# Designing a minibinder against a PrcB C-terminal domain: a walk through the variants

Let me begin with an arginine. It sits on a helix of our target, its positive charge facing the binder, and several binder residues gather around it. Nearby, a loop offers something quite different: a run of mostly nonpolar residues.

The target was a PrcB C-terminal domain-containing protein from Polycladomyces, and the sequence shown may be one domain of it. The binder was a 72-residue minibinder.

Target sequence: MPERKESRGFKLITRRQEQRLPPSVFRWLSQYKKKKGAHLYDYDNRRYLLITLGEKPNAGYRLQLVKVEKGHNDTRIVVKVLSPAPGFVYPQIVTVPYLLAIVTGTPKVVDEATDALF

Starting binder: MSFKFRKYKKIGKKLAKEAGYSKKEFKEIMKHIEQDQNAEKILQTFIKLLKAEIKGKSNLGDLAIFLLIKNQ

Structure prediction before any mutation:
Amino acid sequence: MPERKESRGFKLITRRQEQRLPPSVFRWLSQYKKKKGAHLYDYDNRRYLLITLGEKPNAGYRLQLVKVEKGHNDTRIVVKVLSPAPGFVYPQIVTVPYLLAIVTGTPKVVDEATDALF
Amino acid sequence: MSFKFRKYKKIGKKLAKEAGYSKKEFKEIMKHIEQDQNAEKILQTFIKLLKAEIKGKSNLGDLAIFLLIKNQ
Repeated sequence: MPERKESRGFKLITRRQEQRLPPSVFRWLSQYKKKKGAHLYDYDNRRYLLITLGEKPNAGYRLQLVKVEKGHNDTRIVVKVLSPAPGFVYPQIVTVPYLLAIVTGTPKVVDEATDALF
Repeated sequence: MSFKFRKYKKIGKKLAKEAGYSKKEFKEIMKHIEQDQNAEKILQTFIKLLKAEIKGKSNLGDLAIFLLIKNQ
């Protein structure tokens, strides 16, 4: 069975919840949001995880949280990169697709398609 | 703009708010969509993307233009 998308030691931060982030976390998020990859930041006894695709040329690029797998000593976070699909016409605007979460430990973020570290 | 397009715009505004986009963000997106020759088709696609984000199936993310506003 796949694990739930929210489990102990992993909690997604929604766009609405971002409005209540501590200023220090918001500044870190702003600094790293455009830098493709996975980024960690410790603040006030919480660990924040940013997974970002960086800048993309249109709204057809999106990021999907597929699953969170919790082991004894680790957390494996599986994401999927969605690209523009044939037959759809997307807003031609630059976007920055990302996920933000509170996590414990040092999670491994894995691309579902390649099984490689993000 | 057609009656059908105006109807979709109302739907998109409601969904954008539910997804956590501001009125300013929605207006900027619609400005780009309305300038395109495929505006209605793009708006229908945008509505699909918003529904997916609301359901937690995917994240569209930020518009790059609004990162400049946030950094003030």

That arginine is the target's Arg15. In the starting model, the binder's Glu53 and Asp62 both formed salt bridges with it, and Tyr21 hydrogen-bonded to it. The nonpolar loop runs from the target's Phe88 to Val94, and the binder's helix 3 lay along much of it.

Nothing here was measured: the structures are models, and each swap's effect was inferred from how a structure prediction model scored the interface. Each variant was compared with the best design so far, which I'll call the parent. Try guessing each outcome before I give it.

## 1. Asp62Tyr

Asp62 sat in a binder loop. It formed salt bridges with the target's Arg15 and Lys33, hydrogen-bonded to Tyr98, packed against Lys33 and Tyr98, and paired backbone to backbone with Val96. For Asp62Tyr, the predicted outcome was a large loss of affinity, so the parent stayed. The model could not settle on a placement for Tyr62. Probably the missing negative charge mattered, since two positive target residues had faced it.

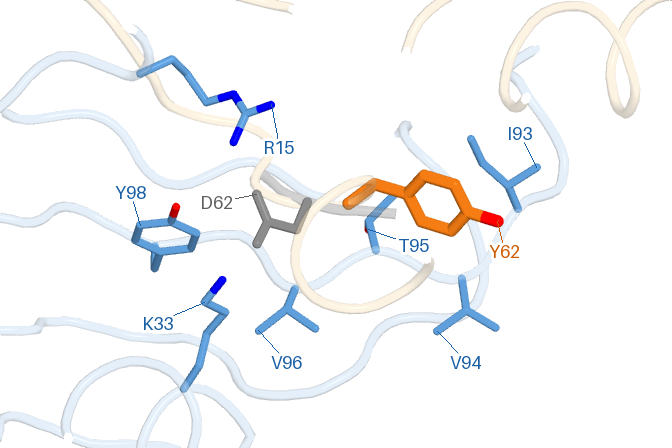
Close-up of Asp62Tyr, with the old side chain in gray, the new one in orange and target residues, including Arg15, Lys33 and Tyr98, in blue. Throughout, dashed lines are the polar contacts of just the one model drawn; the text counts only contacts that most of the models share.

## 2. Glu53Ala

Glu53, on helix 3, had one listed partner: a salt bridge with the target's Arg15. The interaction between the target and the Glu53Ala variant was predicted to suffer badly, and the swap was dropped. No reliable pose emerged for Ala53. Alanine carries no charge, so Arg15 likely lost a partner it needed.

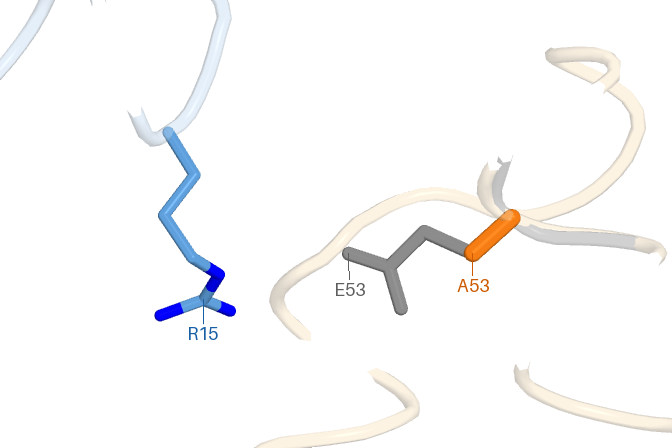
Close-up of Glu53Ala, the variant laid onto the parent's pose, with the target's Arg15.

## 3. Leu60Phe + Asp62Ser + Ala64Ser

Three neighbors changed together. Leu60 packed on the target's Ala59, Asp62 made the contacts already described, and Ala64 paired backbone to backbone with Val94 while packing against it. Carrying all three swaps, the binder was predicted to bind far worse than the parent, which was kept.

The whole pose shifted. Phe60 found no lasting contact, Ser62 kept only its packing on Tyr98, and Ser64 grazed Val96. Glu25 gained a salt bridge with Arg15, but Tyr21 lost its hydrogen bond there and Lys48 left Phe88. Losing the charge at 62 may have hurt, though the trio can't be untangled.

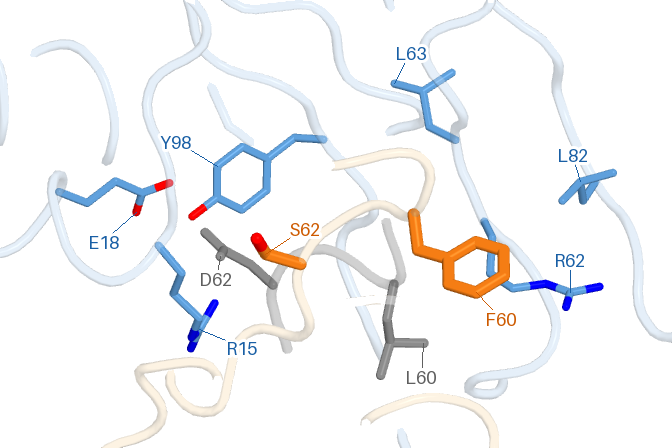
Close-up of Asp62Ser and Leu60Phe, the old binder laid onto the new pose, with target residues including Arg15, Arg62 and Tyr98.

## 4. Leu60Asn

Here Leu60, in its loop against the target's Ala59, was changed alone. Binding to the target was what we examined for the Leu60Asn variant, and the prediction was a large loss relative to the parent. The parent went on unchanged. Asn60 had no trustworthy placement. A polar side chain was probably a poor match for the nonpolar contact with Ala59.

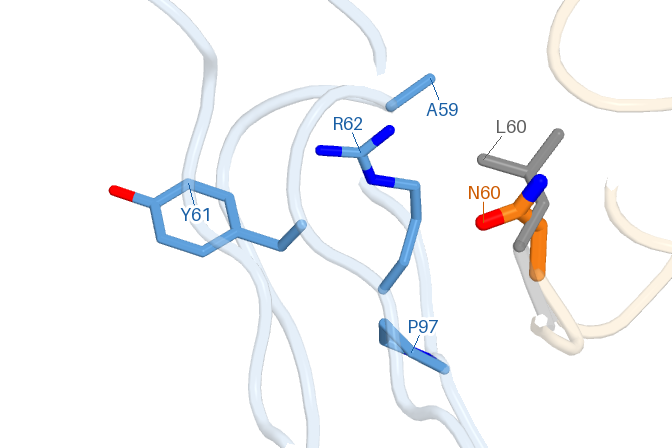
Close-up of Leu60Asn, with the target's Ala59, Tyr61, Arg62 and Pro97.

## 5. Asn59Thr + Leu63Phe

Asn59 paired backbone to backbone with the target's Leu63, hydrogen-bonded through its side chain to the backbone of Tyr98, and packed on Leu99. The binder's own Leu63 packed on the target's Ile93. Relative to the parent, Asn59Thr + Leu63Phe was predicted to make the interaction with the target stronger, and this variant became the new parent.

Thr59 kept the backbone pairing and packed on the target's Leu63 and Leu99. Phe63 reached Ala59, Ile93 and Thr95. Ala19 gained a backbone hydrogen bond to Arg15, and Leu60 now also packed on Arg62. There were costs: Ile29 left Ile93, and Asp62 lost its links to Arg15 and the Tyr98 hydrogen bond. The larger aromatic ring plausibly covered more surface, but the two swaps weren't separated.

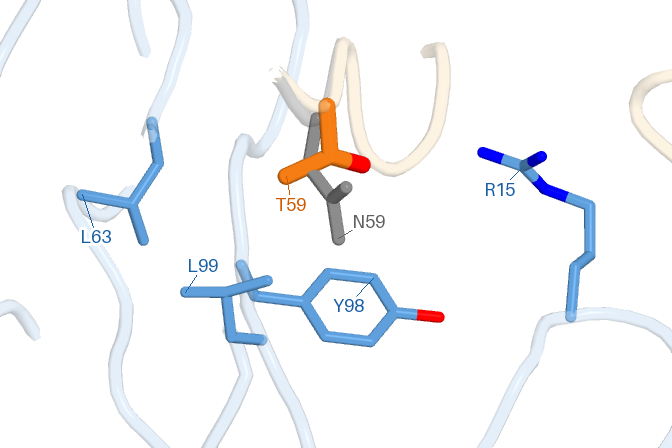
Close-up of Asn59Thr, with the target's Arg15, Leu63, Tyr98 and Leu99.

## 6. Phe63Thr + Ala64Phe

Phe63 now packed on the target's Ala59, Ile93 and Thr95. Beside it, Ala64 held its backbone pairing with Val94 and packed there. The Phe63Thr + Ala64Phe substitution was predicted to reduce affinity for the target severely, and the parent held its place. Neither new residue had a dependable pose. Threonine is smaller and more polar than phenylalanine, which may have weakened the nonpolar contact; the bulk added at 64 may equally be to blame.

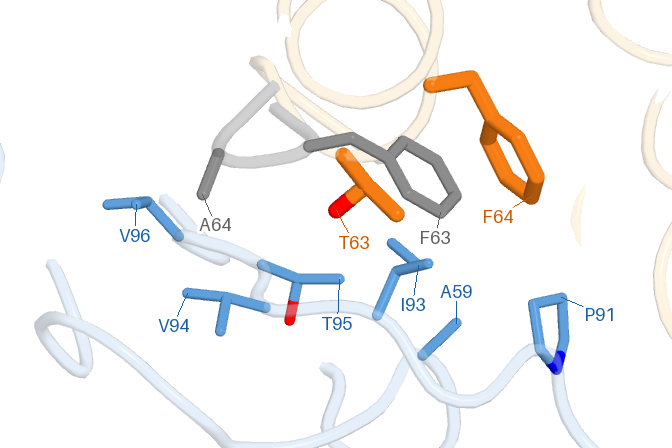
Close-up of Phe63Thr and Ala64Phe, with target residues including Ala59, Ile93 and Val94.

## 7. Ala64Ser

This variant changed Ala64 alone, at the start of helix 4, where it paired with and packed on the target's Val94. For Ala64Ser, the predicted outcome was a gain of affinity, and Ser64 was carried forward in the new parent. Yet Ser64 kept the same two contacts, while Leu67 stopped packing on Lys34. The contacts don't explain the gain; they show only that this small polar residue fit.

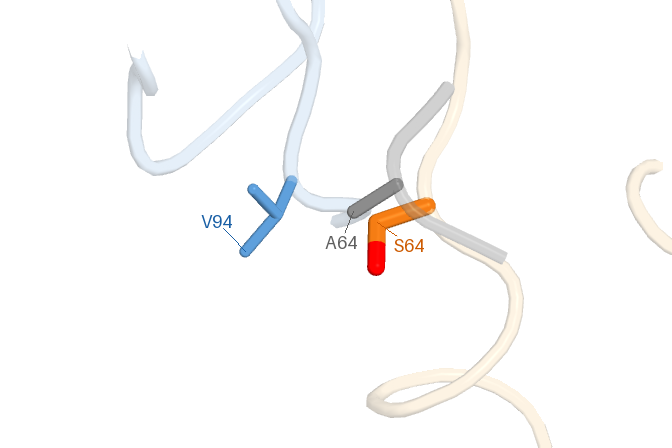
Close-up of Ala64Ser, with the target's Val94.

## 8. His32Met + Phe46Tyr

His32, on helix 2, packed on the target's Ile93; Phe46, on helix 3, packed on Pro91. The interaction between the target and the His32Met + Phe46Tyr variant was predicted to suffer greatly, so neither swap was kept. Met32 still packed on Ile93, but Tyr46 held no stable contact, and Ala19 lost its backbone hydrogen bond to Arg15. Tyrosine's added polarity may have suited Pro91 less well, though the contacts lost look modest beside so large a drop.

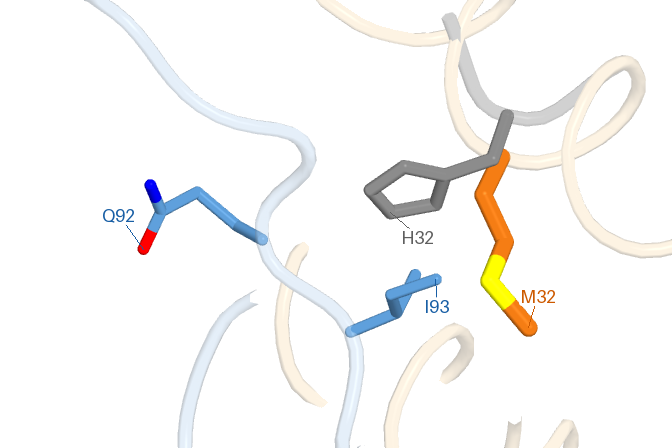
Close-up of His32Met, with the target's Gln92 and Ile93.

## 9. Lys17Asp

Lys17, on helix 1, used its backbone to hydrogen-bond to the target's Arg16. Carrying Lys17Asp, the binder was predicted to bind about like the parent, which was retained. Asp17 made the same backbone hydrogen bond. Because the contact never depended on the side chain, reversing its charge probably mattered little.

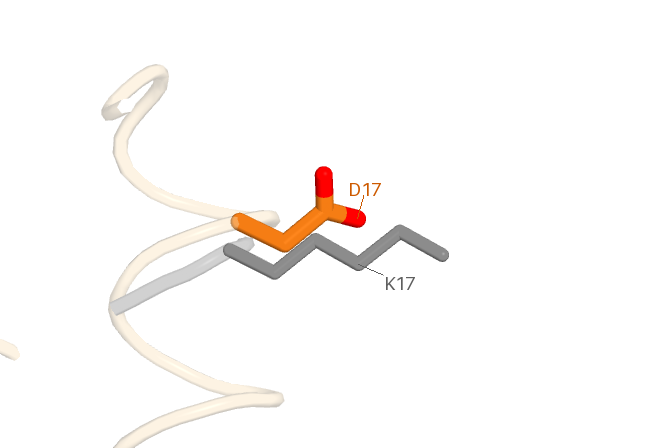
Close-up of Lys17Asp, where no target residue is close enough to be drawn.

## 10. Ser58Phe

Ser58 lay in the loop before helix 4, lightly touching the target's Arg62, Leu63, Gln64 and Leu82. Binding to the target was again the question for the Ser58Phe variant, and the predicted result was rough parity with the parent. The swap was not adopted.

Phe58 packed on Arg62, Gln64 and Leu82. Thr59 gained packing on Tyr98 and a hydrogen bond to its backbone, and Asp62 packed on Lys33, while Leu60 left Ala59. Perhaps that loss offset the gains; the contacts alone don't settle it.

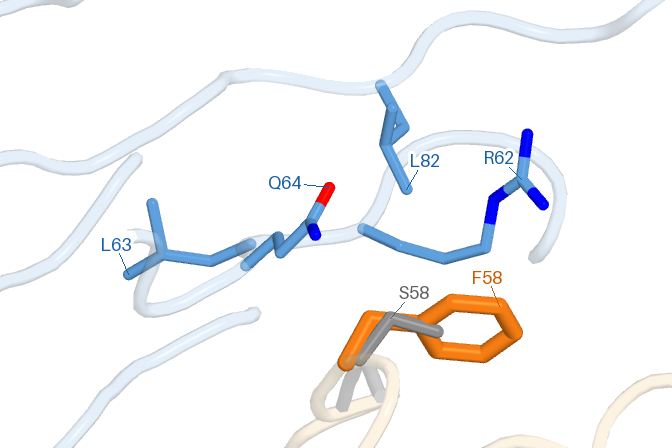
Close-up of Ser58Phe, with the target's Arg62, Leu63, Gln64 and Leu82.

## 11. Ser58Asp

The same serine, with the same light contacts, was next changed to an acid. Relative to the parent, Ser58Asp was predicted to make the interaction with the target weaker, and the parent remained.

Asp58 did form a salt bridge with Arg62 and a hydrogen bond to Gln64. Lys57 gained a backbone hydrogen bond to Gln64, Asp62 packed on Lys33, and Glu25 formed a salt bridge with Arg15. But Arg15 lost its contacts with Ala19, Tyr21 and Glu53. The new charge pair probably didn't make up for that.

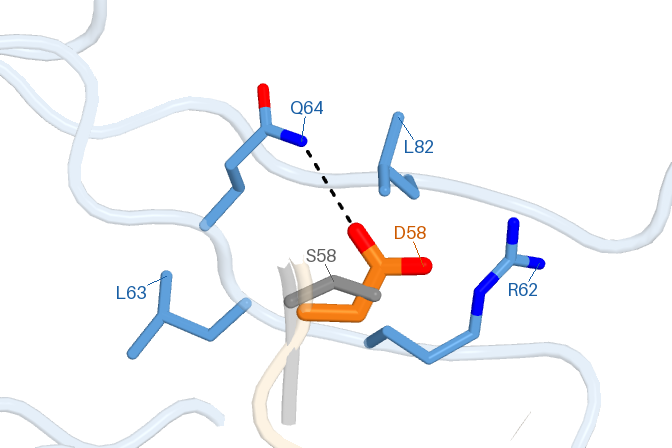
Close-up of Ser58Asp, with the target's Arg62, Leu63, Gln64 and Leu82.

## 12. His32Gln + Leu49Pro + Leu60Lys

His32 packed on the target's Ile93. Leu49, on helix 3, packed on Ala59, Arg62 and Tyr90, and Leu60 on Ala59 and Arg62. The His32Gln + Leu49Pro + Leu60Lys substitution was predicted to reduce affinity for the target sharply, and it was set aside. None of the three had a believable placement. Proline commonly disrupts helices, so Leu49Pro is a likely contributor, but the variant can't apportion the damage.

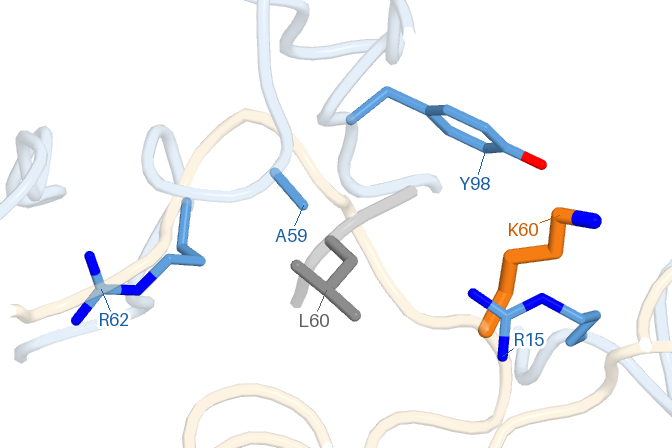
Close-up of Leu60Lys, the variant laid onto the parent's pose, with the target's Arg15, Ala59, Arg62 and Tyr98.

## 13. Phe63Ile

This time Phe63, packed on the target's Ala59, Ile93 and Thr95, changed alone. For Phe63Ile, the predicted outcome was a loss of affinity, and Phe63 stayed in the parent. Ile63 kept only Ile93, and Ser64 no longer packed on Val94. Asp62 gained packing on Lys33 and a hydrogen bond to Tyr98. The smaller side chain probably covered too little of the nonpolar patch.

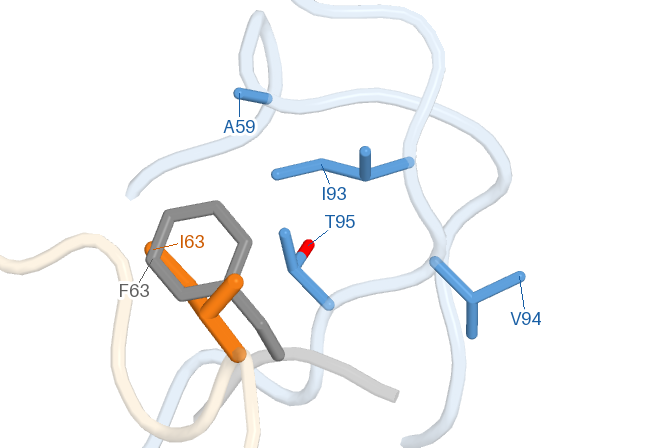
Close-up of Phe63Ile, with the target's Ala59, Ile93, Val94 and Thr95.

## 14. Glu18Thr + Leu68Gln

Glu18, on helix 1, brushed the target's Arg16; Leu68, on helix 4, packed on Ile93. The interaction between the target and the Glu18Thr + Leu68Gln variant was predicted to be essentially unaffected, and the parent was left alone. Thr18 brushed Arg16 as before, Gln68 held no firm contact, and Leu67 packed on Lys34. Ile93 had other nonpolar partners, which may be why losing Leu68 cost little.

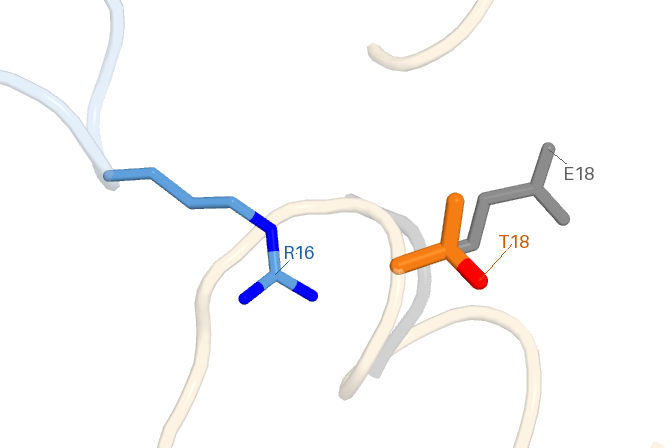
Close-up of Glu18Thr, with the target's Arg16.

## 15. Thr59Asn + Asp62Asn + Phe63Leu

Thr59 paired with the target's Leu63 and packed on Leu63 and Leu99. Asp62 had a salt bridge with Lys33, backbone pairing with Val96 and packing on Tyr98. Phe63 covered Ala59, Ile93 and Thr95. Carrying Thr59Asn + Asp62Asn + Phe63Leu, the binder was predicted to bind much worse than the parent, which survived again. No new residue was placed with confidence. Asparagine is close to aspartate in size but neutral, so lost charge is one plausible cause among three swaps.

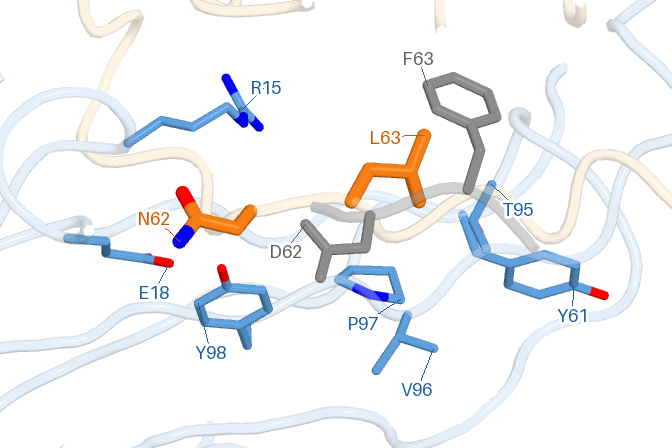
Close-up of Asp62Asn and Phe63Leu, the variant laid onto the parent's pose, with target residues including Arg15, Thr95 and Tyr98.

## 16. His32Arg + Phe63Tyr

Both residues packed on the target's Ile93, and Phe63 also on Ala59 and Thr95. Binding to the target was examined for the His32Arg + Phe63Tyr variant, and the predicted result was a large loss relative to the parent, so both swaps were discarded. The model gave neither a secure pose. Both probably brought unwelcome polarity to a nonpolar patch, but their effects weren't isolated.

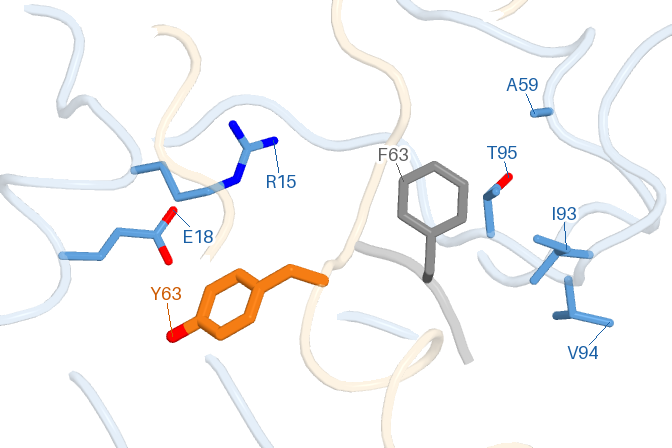
Close-up of Phe63Tyr, the variant laid onto the parent's pose, with target residues including Ala59, Ile93 and Thr95.

## 17. Ile42Val + Leu60Phe + Leu68Lys

Ile42, on helix 3, packed on the target's Val89, Tyr90 and Pro91. Leu60 packed on Ala59 and Arg62, and Leu68 on Ile93. Relative to the parent, Ile42Val + Leu60Phe + Leu68Lys was predicted to make the interaction with the target stronger, and the variant became the parent.

Val42 kept all three contacts. Phe60 lightly touched a wide stretch: Ala59, Tyr61, Arg62, Thr95, Val96 and Pro97. Lys68 held nothing steadily, while Ile65 picked up Ile93. Phe60's broader reach may have helped, but no single swap can claim the gain.

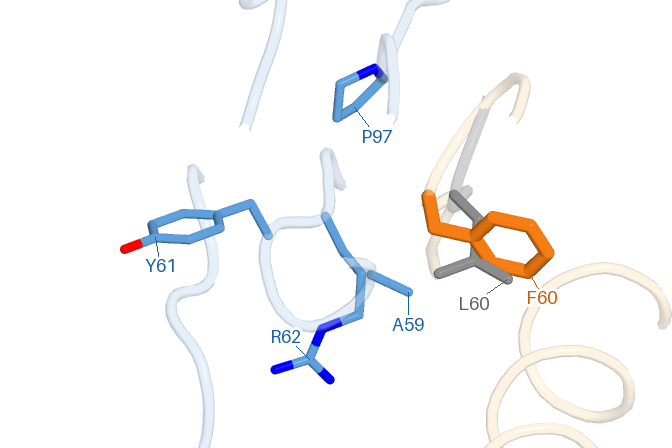
Close-up of Leu60Phe, with the target's Ala59, Tyr61, Arg62 and Pro97.

## 18. Asp36Gln

Asp36, in a binder loop, only skimmed the target's Gln92. The Asp36Gln substitution was predicted to be roughly neutral with respect to affinity for the target, and it was not taken up. Gln36 hydrogen-bonded to the backbone of Tyr90 and Gln92 and packed on Pro91 and Gln92. Ile33 reached Pro91, and Asp62 hydrogen-bonded to Tyr98, while Val42 lost Tyr90. Why so many new contacts brought no clear gain, the contacts don't say.

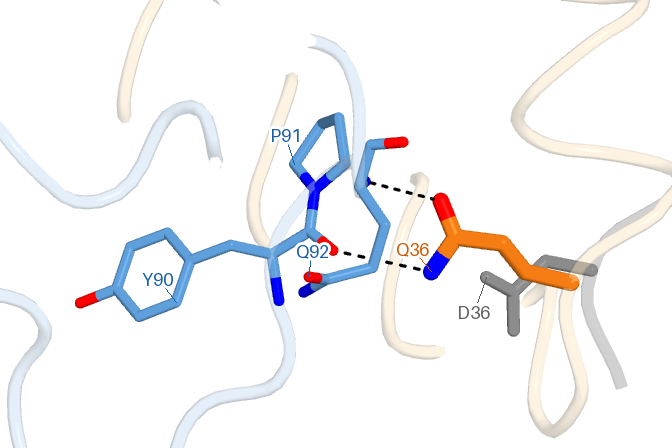
Close-up of Asp36Gln, with the target's Tyr90, Pro91 and Gln92.

## 19. His32Tyr + Lys48Ser

His32 packed on the target's Ile93, and Lys48, on helix 3, on Phe88. For His32Tyr + Lys48Ser, the predicted outcome was no clear change in affinity, and the parent stood. Tyr32 still packed on Ile93, whereas Ser48 made no lasting contact. Tyrosine, also aromatic, probably served much as histidine had, and the Phe88 contact seemed dispensable here.

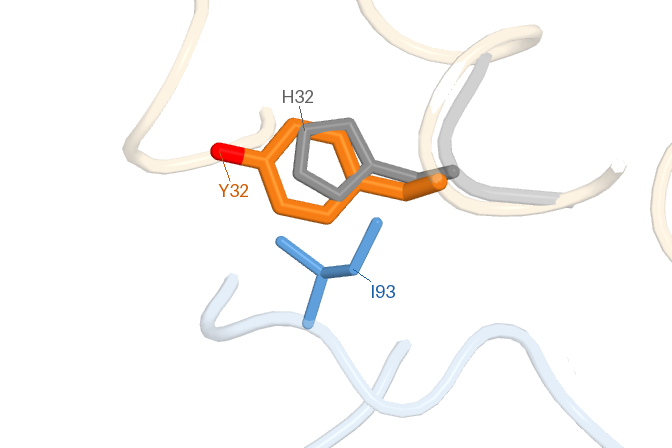
Close-up of His32Tyr, with the target's Ile93.

## The final design

The best design was the Ile42Val + Leu60Phe + Leu68Lys variant, which also carried Asn59Thr, Leu63Phe and Ala64Ser from earlier rounds. It was predicted to bind far better than the starting binder.

Final binder: MSFKFRKYKKIGKKLAKEAGYSKKEFKEIMKHIEQDQNAEKVLQTFIKLLKAEIKGKSTFGDFSIFLKIKNQ

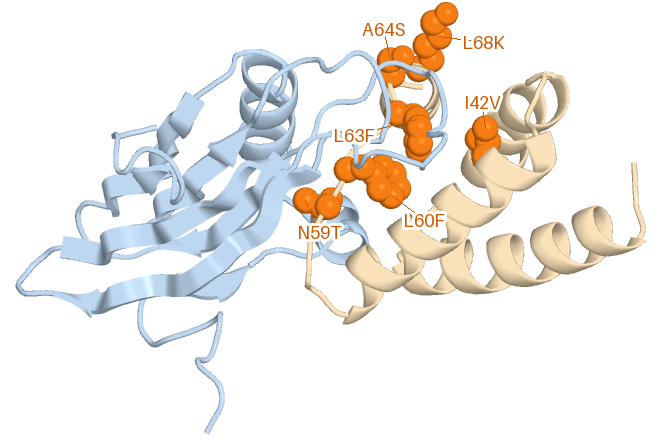
The whole final complex, with the target in pale blue, the binder in pale orange and the side chains that differ from the start as orange spheres.

## What this target wants from a binder

The predictions favored negative charge facing the target's Arg15 and Lys33. Glu53 and Asp62 supplied it, and replacing either one alone was costly. Other changes at 62 also failed, though always in company.

Against the target's Ala59, Ile93 and Thr95, they favored a large, purely nonpolar ring at position 63. Isoleucine alone was worse there; threonine, leucine and tyrosine appeared only in failed combinations. Position 60 accepted leucine, and phenylalanine within a successful combination, but not asparagine. On helix 3, Leu49 and residue 42, as isoleucine or valine, covered the loop around Tyr90.

Position 64 favored a small residue beside Val94, with serine ahead of alanine. Position 32 seemed to suit an aromatic residue, histidine or tyrosine, against Ile93, though that rests on combined swaps.

Some positions looked forgiving: 17, where the backbone made the contact, 36, and, from paired swaps, 18, 48 and 68. Position 58 tolerated phenylalanine but not aspartate, a warning that a new salt bridge can coincide with losses elsewhere.

What to avoid, then: removing the acids that face Arg15 and Lys33, shrinking the ring at 63, placing asparagine at 60 and, more tentatively, putting proline into helix 3 or extra polarity near Ile93. More contacts did not reliably mean a better prediction, and whether any of these designs truly binds remains unknown.